Q: The target is a DUF3168 domain-containing protein from the FCB group: MTALEKFQAERSRISEALNLAGVAETLYNKDNIPKNLPCAILILDSETGKHGTSRQYVDTDIAWTVFLIVNAHNVTDPDSELYTLKEKFRSYYQKLMNRDLPSIEFYTSRVDGTRLVRIAKIDLLKSGTGAGS

The starting design is an 80-residue minibinder: MTELELYKEALKSMTEEELQEHLEDNVNDFIGTSNLAEVYVEMIEASKDKKANKKTAENVMQQLKWMKGFAEEIEAVLAQ

Predicted starting complex, target first:
């Protein structure tokens, strides 16, 4: 399995966990404007060489970032909707990646300058590999 | 040198602890990928887009074959 094939396989498993959690679409570019909510943005963040090859040829850890985005405009409790979505993603992420969610930040933003949204930013790292240590 | 030959050479340069950690990573990925295969079987049976789900399931099966081959190579080095 090539490094490209490993990248594609990991992204596919994370994307399917997002789909099973109930996102209406998954975007792969932070600048894309979501058409449907709830949505996810899945970004390649970094790659770290590991195991016997200081050059990352045969074993690497890929760090991903996920943004979970829910509508907050005229919604009574968008935090409850966002937290529910995050917990569903945690369950499917654990199932399909066999990993825990290490770090989550919540904040408010706008899409298209008009749609108020609540966002969960999730740094997907292996346990004990950096951001949670 | 082929990608497989480079992989085998890298395994030989690893300590037993590194090999065990790498094997655990491979097993974890295999478990997750096996669970994904089960999801796609369920989706194929329930879905109107069976052709797309079938191609995706075939890709997942190929990934499982690779991971099995890698585990065999890791275990062969550990047995030395």
């Amino acid at each position: 399995m090539t490094a490209l094939e490993k990248f594609q396989a990991e992204r596919s498993r994370i994307s399917e966990a997002l789909n099973l959690a109930g996102v209406a679409e998954t975007l792969y570019n932070k600048d894309n404007i979501p058409k449907n909510l709830p949505c996810a943005i899945l970004i390649l963040d970094s790659e770290t060489g590991k195991h016997g090859t200081s050059r990352q040829y045969v074993d690497t850890d890929i760090a991903w970032t996920v943004f979970l985005i829910v509508n907050a405009h005229n919604v009574t409790d968008p935090d409850s909707e966002l937290y529910t979505l995050k917990e569903k993603f945690r369950s499917y992420y654990q199932k399909l990646m066999n990993r825990d969610l290490p770090s989550i930040e919540f904040y408010t933003s706008r899409v298209d300058g008009t749609r108020l949204v609540r966002i969960a930013k999730i740094d997907l790292l292996k346990s004990g590999t950096g951001a949670g240590s | 040198m082929t990608e497989l030959e480079l992989y085998k050479e890298a395994l030989k340069s690893m300590t037993e602890e590194e090999l065990q950690e790498h094997l655990e990573d491979n097993v974890n990925d295999f478990i997750g990928t096996s669970n994904l295969a089960e999801v796609y079987v369920e989706m194929i049976e329930a879905s109107k887009d069976k052709k797309a789900n079938k191609k995706t399931a075939e890709n997942v099966m190929q990934q499982l074959k690779w991971m099995k081959g890698f585990a065999e190579e890791i275990e062969a080095v550990l047995a030395q």

Where do they meet?

A: The binder's helix 2 lies across the target's helical residues Arg13, Glu16, Leu20, Lys95 and Leu96, and reaches loops around Lys50 and Asn98. Helices 1 and 3 approach the target's N-terminus. All structures and binding outcomes here are computer predictions, not measurements.

Q: Binder Met43, in helix 2, grazes target Glu16, and Phe70, in helix 3, rests on target Met1. Is predicted binding preserved, improved or reduced following M43K and F70Y?

A: Improved, making this variant the current lead. Lys43 forms a salt bridge with target Glu16, while Tyr70 keeps the packing and adds a hydrogen bond to Met1's backbone. Either new pairing could explain the gain.

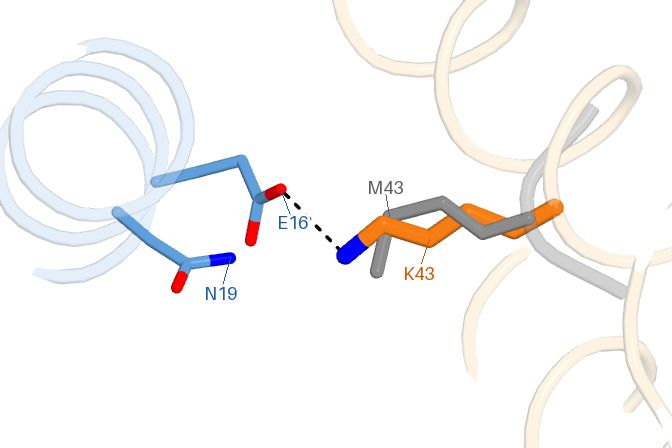
M43K near target Glu16 and Asn19, with the old side chain gray, the new one orange and target residues blue. The close-ups each come from a single predicted structure, whose polar contacts are dashed; the discussion ignores those that don't recur across predictions.

Q: In helix 2, the binder's own Glu16 has no steady contact, and Gly32 skims target Arg13 and Lys95 through Met97. After E16K and G32S, should it bind more or less avidly?

A: Far less avidly, it seems, with no reliable pose predicted. Serine might crowd a close approach, but neither change is tested alone. Both are dropped.

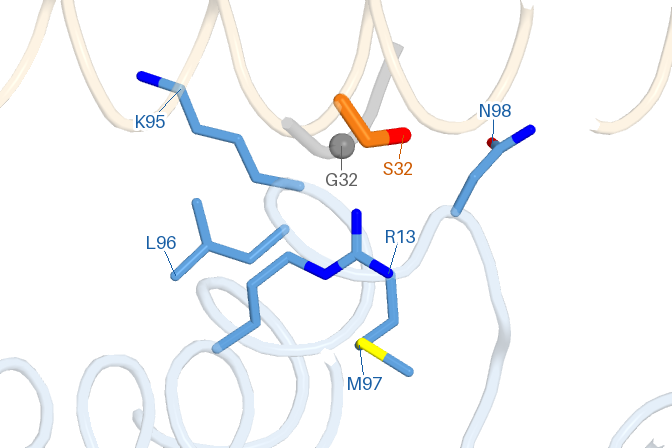
G32S beside target Arg13 and Lys95 through Asn98.

Q: Could E16K tighten the predicted hold when paired with H22Q, at a helix 2 histidine that brushes target Lys50 and Asp59?

A: Yes, a tighter hold is predicted, and this becomes the current lead. Binder Lys16 makes no steady contact, and Gln22 only brushes target Lys50, Val58 and Asp59, so the contacts leave the gain unexplained.

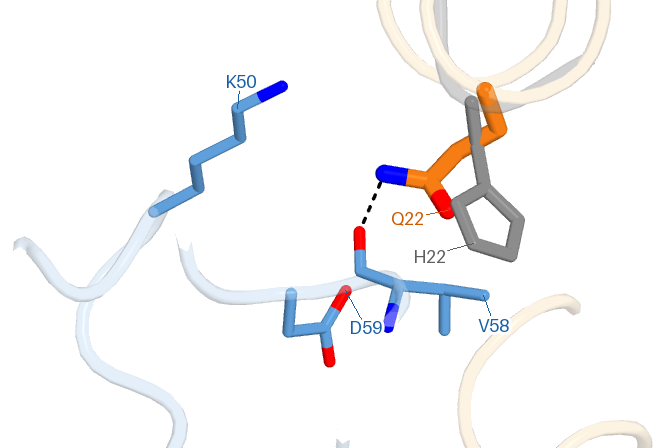
H22Q near target Lys50, Val58 and Asp59.

Q: Binder Tyr7, in helix 1, leans on target Val58. Asn35, in helix 2, packs against target Lys95 and hydrogen-bonds to its backbone. True or false: Y7R and N35F would cost predicted binding.

A: True, much is lost, so the lead stays. Arg7 scarcely reaches the target. Phe35 meets target Tyr92, Lys95 and Leu96 but cannot make the hydrogen bond, and binder Tyr40 and Tyr70 lose theirs too. The new packing apparently cannot offset these losses.

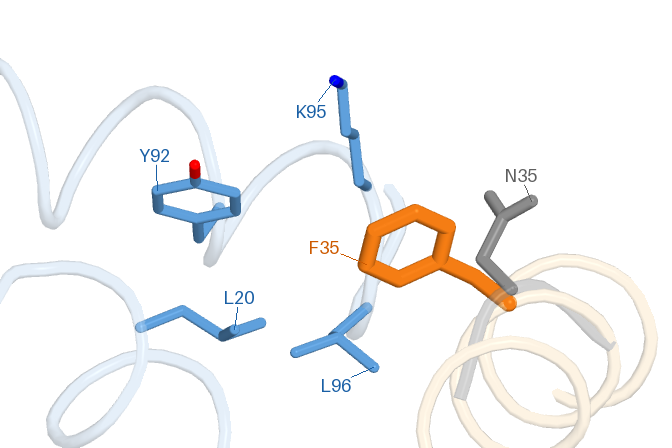
N35F among target Leu20, Tyr92, Lys95 and Leu96.

Q: Binder Glu3, in helix 1, touches target Met1 and Thr2. Asp25, in helix 2, pairs with target Lys50 and Lys126, though it lies near the like-charged Asp61. Do E3K and D25S make the modelled binder stick better?

A: No, predicted binding worsens, and both are dropped. The pose shifts, with Lys3 just grazing target Glu5 and Ser25 hydrogen-bonding to target Lys6. Losing the salt bridges and the packing on Met1 may outweigh any relief from repulsion.

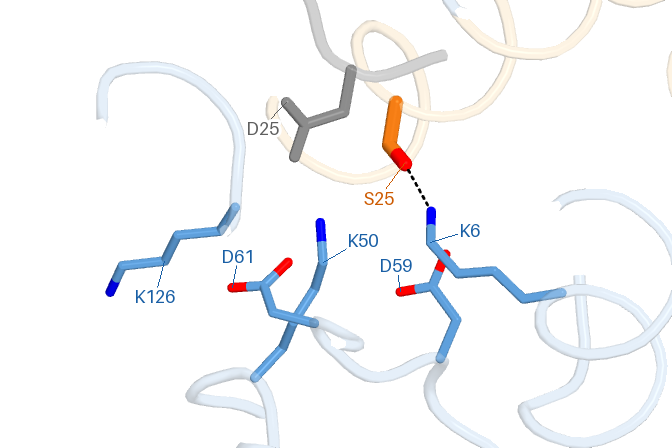
D25S with target Lys6, Lys50, Asp59, Asp61 and Lys126.

Q: Binder Glu21, in helix 2, forms a salt bridge with target Lys50. Does E21H, with N35L at the asparagine bonded to target Lys95, cost any predicted binding?

A: Yes, a great deal, so neither is kept. His21 and Leu35 still touch those lysines, but the pose shifts. Exchanging two polar bonds for simple packing may be the cause.

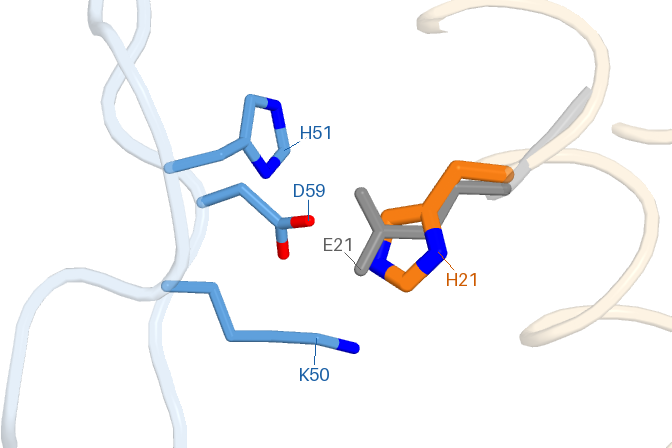
E21H near target Lys50, His51 and Asp59, with the old binder laid onto the new pose.

Q: In helix 2, binder Leu36 nestles against target Arg13, Glu16 and Leu96, and Tyr40 hydrogen-bonds to that glutamate. Do L36I and Y40A preserve, improve or reduce predicted binding?

A: They reduce it sharply, leaving no dependable pose, and are discarded. Isoleucine branches nearer the backbone and may fit poorly, while alanine cannot supply tyrosine's bond.

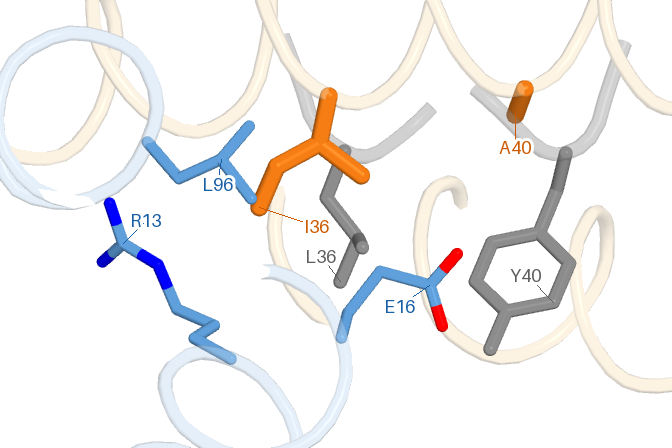
L36I and Y40A facing target Arg13, Glu16 and Leu96.

Q: Binder Leu6, in helix 1, contacts target Gln56, and Tyr70 holds target Met1. Is binding expected to be more or less avid after L6F and Y70L?

A: Less avid, it seems, so the lead stands. Phe6 only skims target Tyr57 and Val58, and Leu70 has no steady partner. Leucine probably lacks the reach to hold Met1.

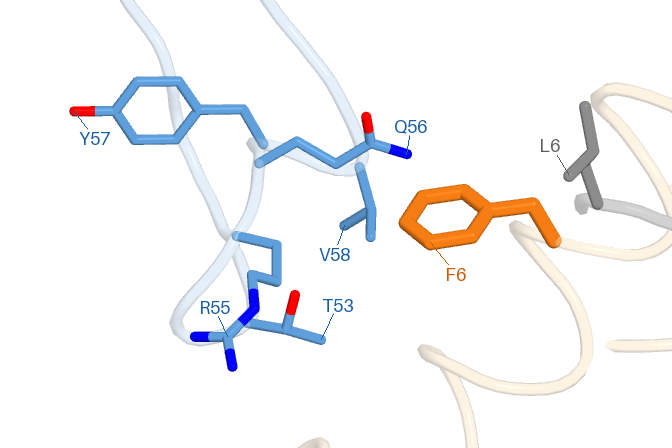
L6F beside target Thr53 and Arg55 through Val58.

Q: Binder Val39, a helical turn beyond Leu36, sits against target Glu16 and Leu20. Could L36K and V39I give a tighter modelled hold?

A: No, a far looser one is predicted, without a settled pose, and both are dropped. Burying lysine's charge beside target Arg13 and Leu96 is plausibly costly, though the larger Ile39 may contribute.

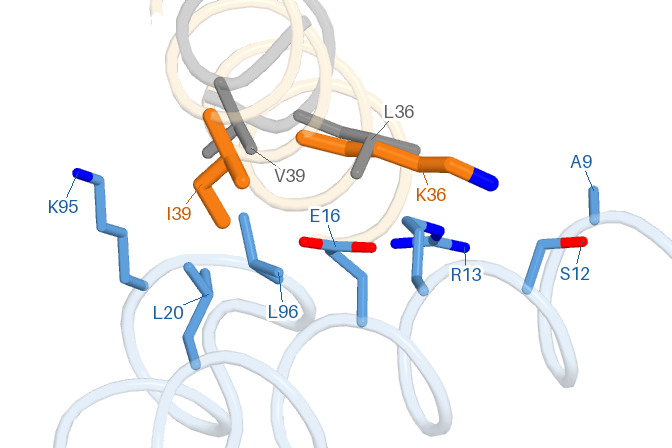
V39I and L36K near target Arg13, Glu16, Leu20 and Leu96, with the variant laid onto the earlier design's pose.

Q: Binder Asp29, in helix 2, pairs with target Arg13 and Arg99. True or false: D29M, with L36N at the leucine on target Leu96, would cost predicted binding.

A: True, and heavily. No convincing pose emerges, so the lead stays. Methionine cannot balance the arginines' charge, and asparagine offers less hydrophobic surface. Every Leu36 replacement so far fares badly, though always alongside another change.

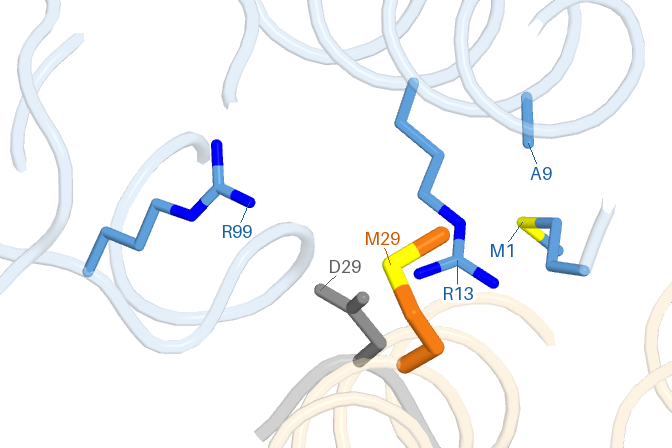
D29M with target Met1, Ala9, Arg13 and Arg99.

Q: Binder Asn28, in helix 2, hydrogen-bonds to target Asn98, and Trp66, in helix 3, covers target Met1 and Glu5. Do N28Y and W66F make it stick better in the prediction?

A: No, predicted binding falls, and neither is kept. Tyr28 bonds to Asn98 through a backbone contact, while Phe66 merely grazes Glu5. The smaller ring probably covers too little.

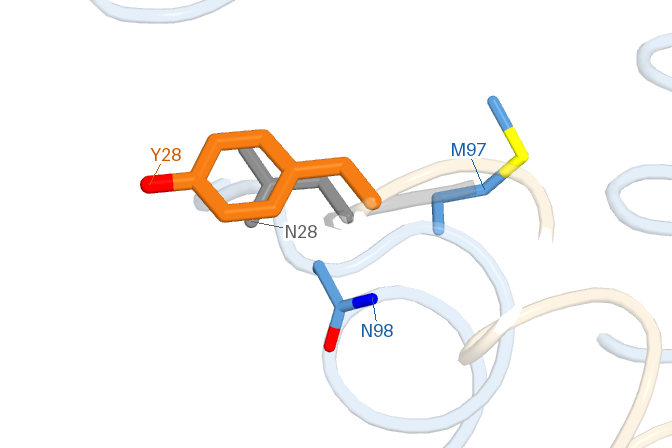
N28Y beside target Met97 and Asn98.

Q: Binder Glu3 touches target Met1 and Thr2, and Glu21 pairs with target Lys50. Do E3L and E21R cost anything in predicted binding?

A: Yes, some is lost, so both are dropped. Leu3 lies against target Thr2 and Leu4, while Arg21 gives up the salt bridge and hardly reaches target His51. A positive charge may suit Lys50's surroundings poorly.

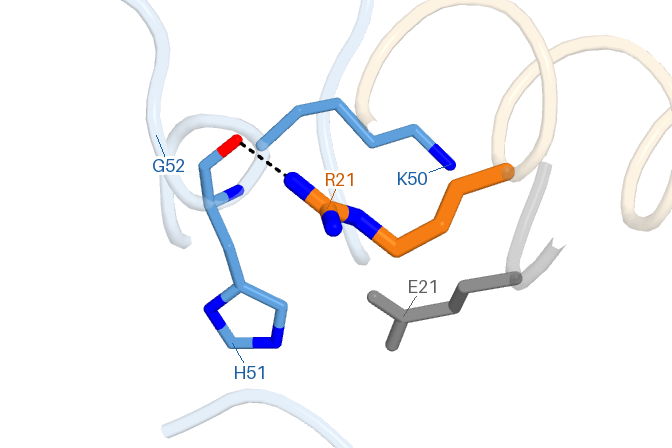
E21R near target Lys50, His51 and Gly52.

Q: Take binder Glu21, paired with target Lys50, and Asn35, bonded to target Lys95. Is predicted binding preserved, improved or reduced with E21S and N35Y?

A: Roughly preserved, and the lead is unchanged. Ser21 has no steady contact, and Tyr35 packs against target Lys95 and Leu96, perhaps compensating. Neither original polar bond therefore looks indispensable.

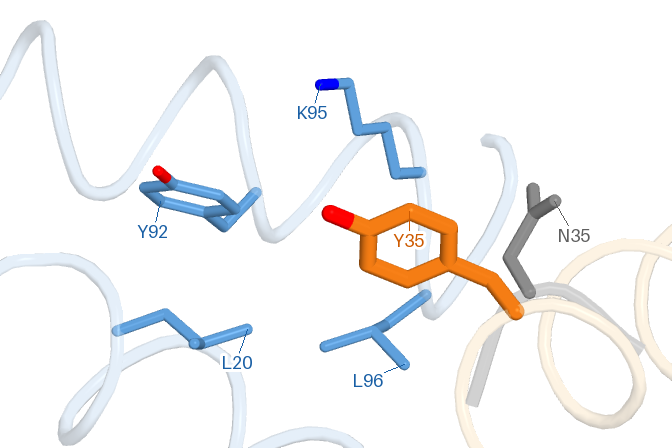
N35Y among target Leu20, Tyr92, Lys95 and Leu96.

Q: Binder Tyr7 leans on target Val58, and Asn28 bonds to target Asn98. After Y7F and N28H, is more or less avid binding expected?

A: Less avid, it seems, and neither carries forward. Phe7 meets target Tyr57, and His28 bonds to both the side chain and backbone of Asn98. These contacts do not account for the decline.

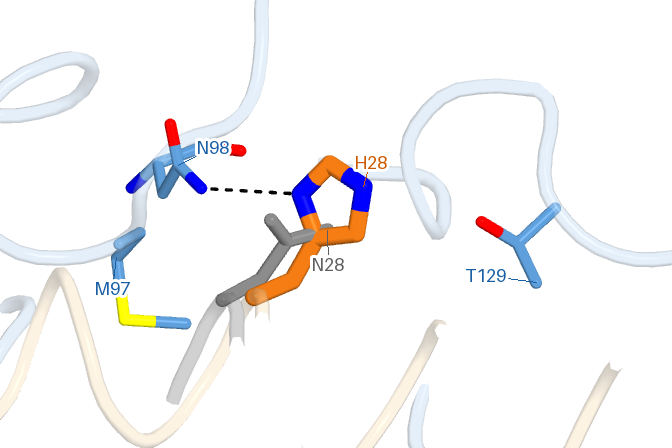
N28H with target Met97, Asn98 and Thr129.

Q: In helix 2, binder Glu18 touches and hydrogen-bonds to target His51, while Lys43 pairs with target Glu16. Could E18K and K43H tighten the predicted hold?

A: No, it loosens greatly, with no trustworthy pose, so the lead stays. Lysine cannot accept a hydrogen bond as glutamate does, and a short, mostly neutral histidine is a poor salt-bridge partner. Either could be responsible.

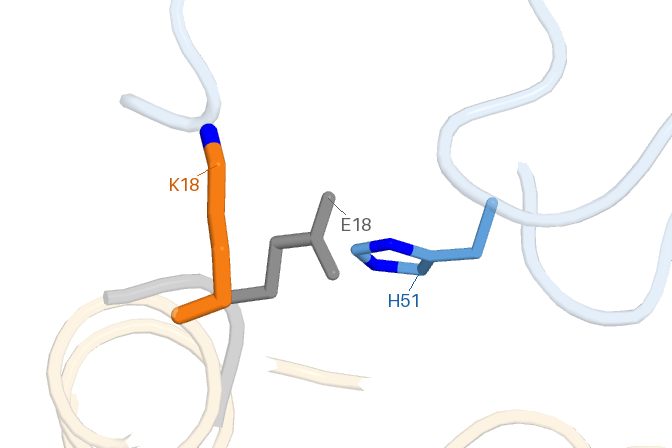
E18K beside target His51.

Q: True or false: E18S, at the glutamate holding target His51, plus N35Y, at the asparagine holding target Lys95, would cost predicted binding.

A: True, by a wide margin, and both are discarded. Ser18 scarcely reaches His51, Tyr35 again meets Lys95 and Leu96, and binder Tyr40 loses its hydrogen bond. Since N35Y is tolerated alongside E21S, suspicion falls on losing Glu18.

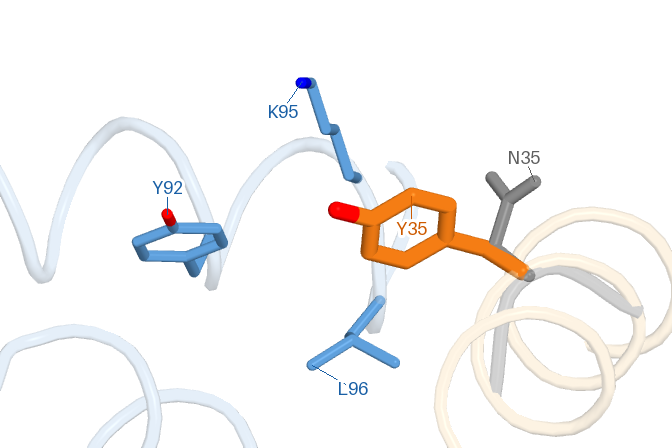
N35Y against target Tyr92, Lys95 and Leu96.

Q: Binder Gly32 skims target Arg13 and Lys95 through Met97, while Thr56, in helix 3, has no steady contact. Do G32S and T56D make the modelled binder stick better?

A: Yes, predicted binding improves greatly, giving a new lead. Ser32 packs against target Arg13, and Asp56 has no steady partner. Binder Tyr40 now packs against target Glu16, and Trp66 trades target Glu5 for Gln8 and Ala9, although binder Asp29 loses target Arg99. The fit may be closer, but G32S also appears in a much poorer variant, so its effect seems to depend on the accompanying changes.

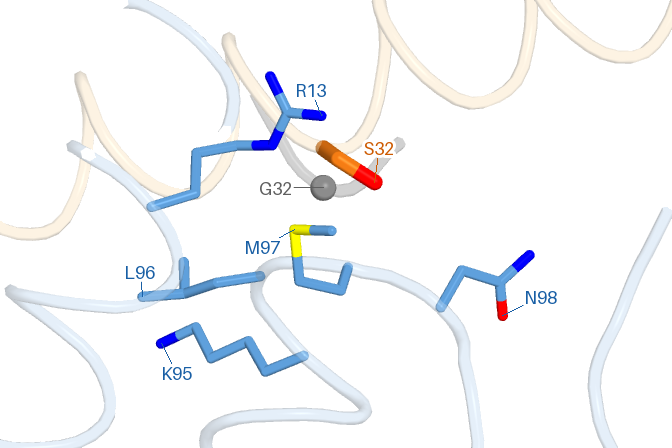
G32S beside target Arg13 and Lys95 through Asn98.

Q: Which design is best overall?

A: That variant, carrying E16K, H22Q, G32S, M43K, T56D and F70Y. It has a confidently modelled interface and is predicted to bind far better than the start: MTELELYKEALKSMTKEELQEQLEDNVNDFISTSNLAEVYVEKIEASKDKKANKKDAENVMQQLKWMKGYAEEIEAVLAQ

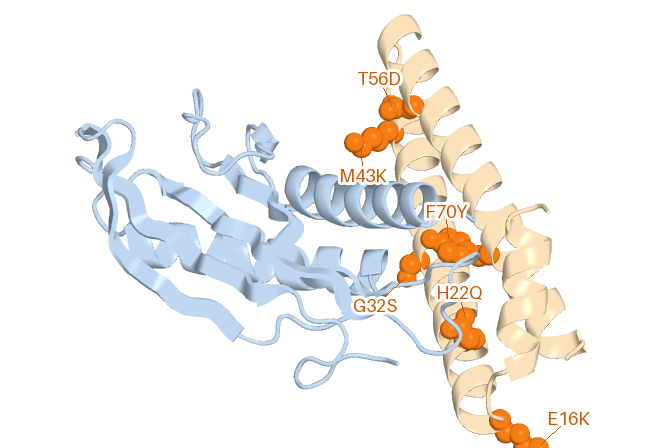
The final complex, with the target pale blue, the binder pale orange and side chains that differ from the start as orange spheres.

Q: What does this target want from a binder?

A: The predictions favor a helix 2 with hydrophobic Leu36 and Val39 against target Leu96 and Leu20, acidic Asp29 and small Ser32 at target Arg13, and Tyr40 and basic Lys43 at target Glu16. They also favor Glu18 at target His51, Asp25 at target Lys50, Asn28 at target Asn98, and the large aromatics Trp66 and Tyr70 over the target's N-terminal end. Binder positions 21 and 35 allow some latitude.

They disfavor replacing Leu36, shrinking those aromatics, or removing the charges at binder positions 18, 25, 29 and 43. Because the changes come in pairs, each preference remains an inference.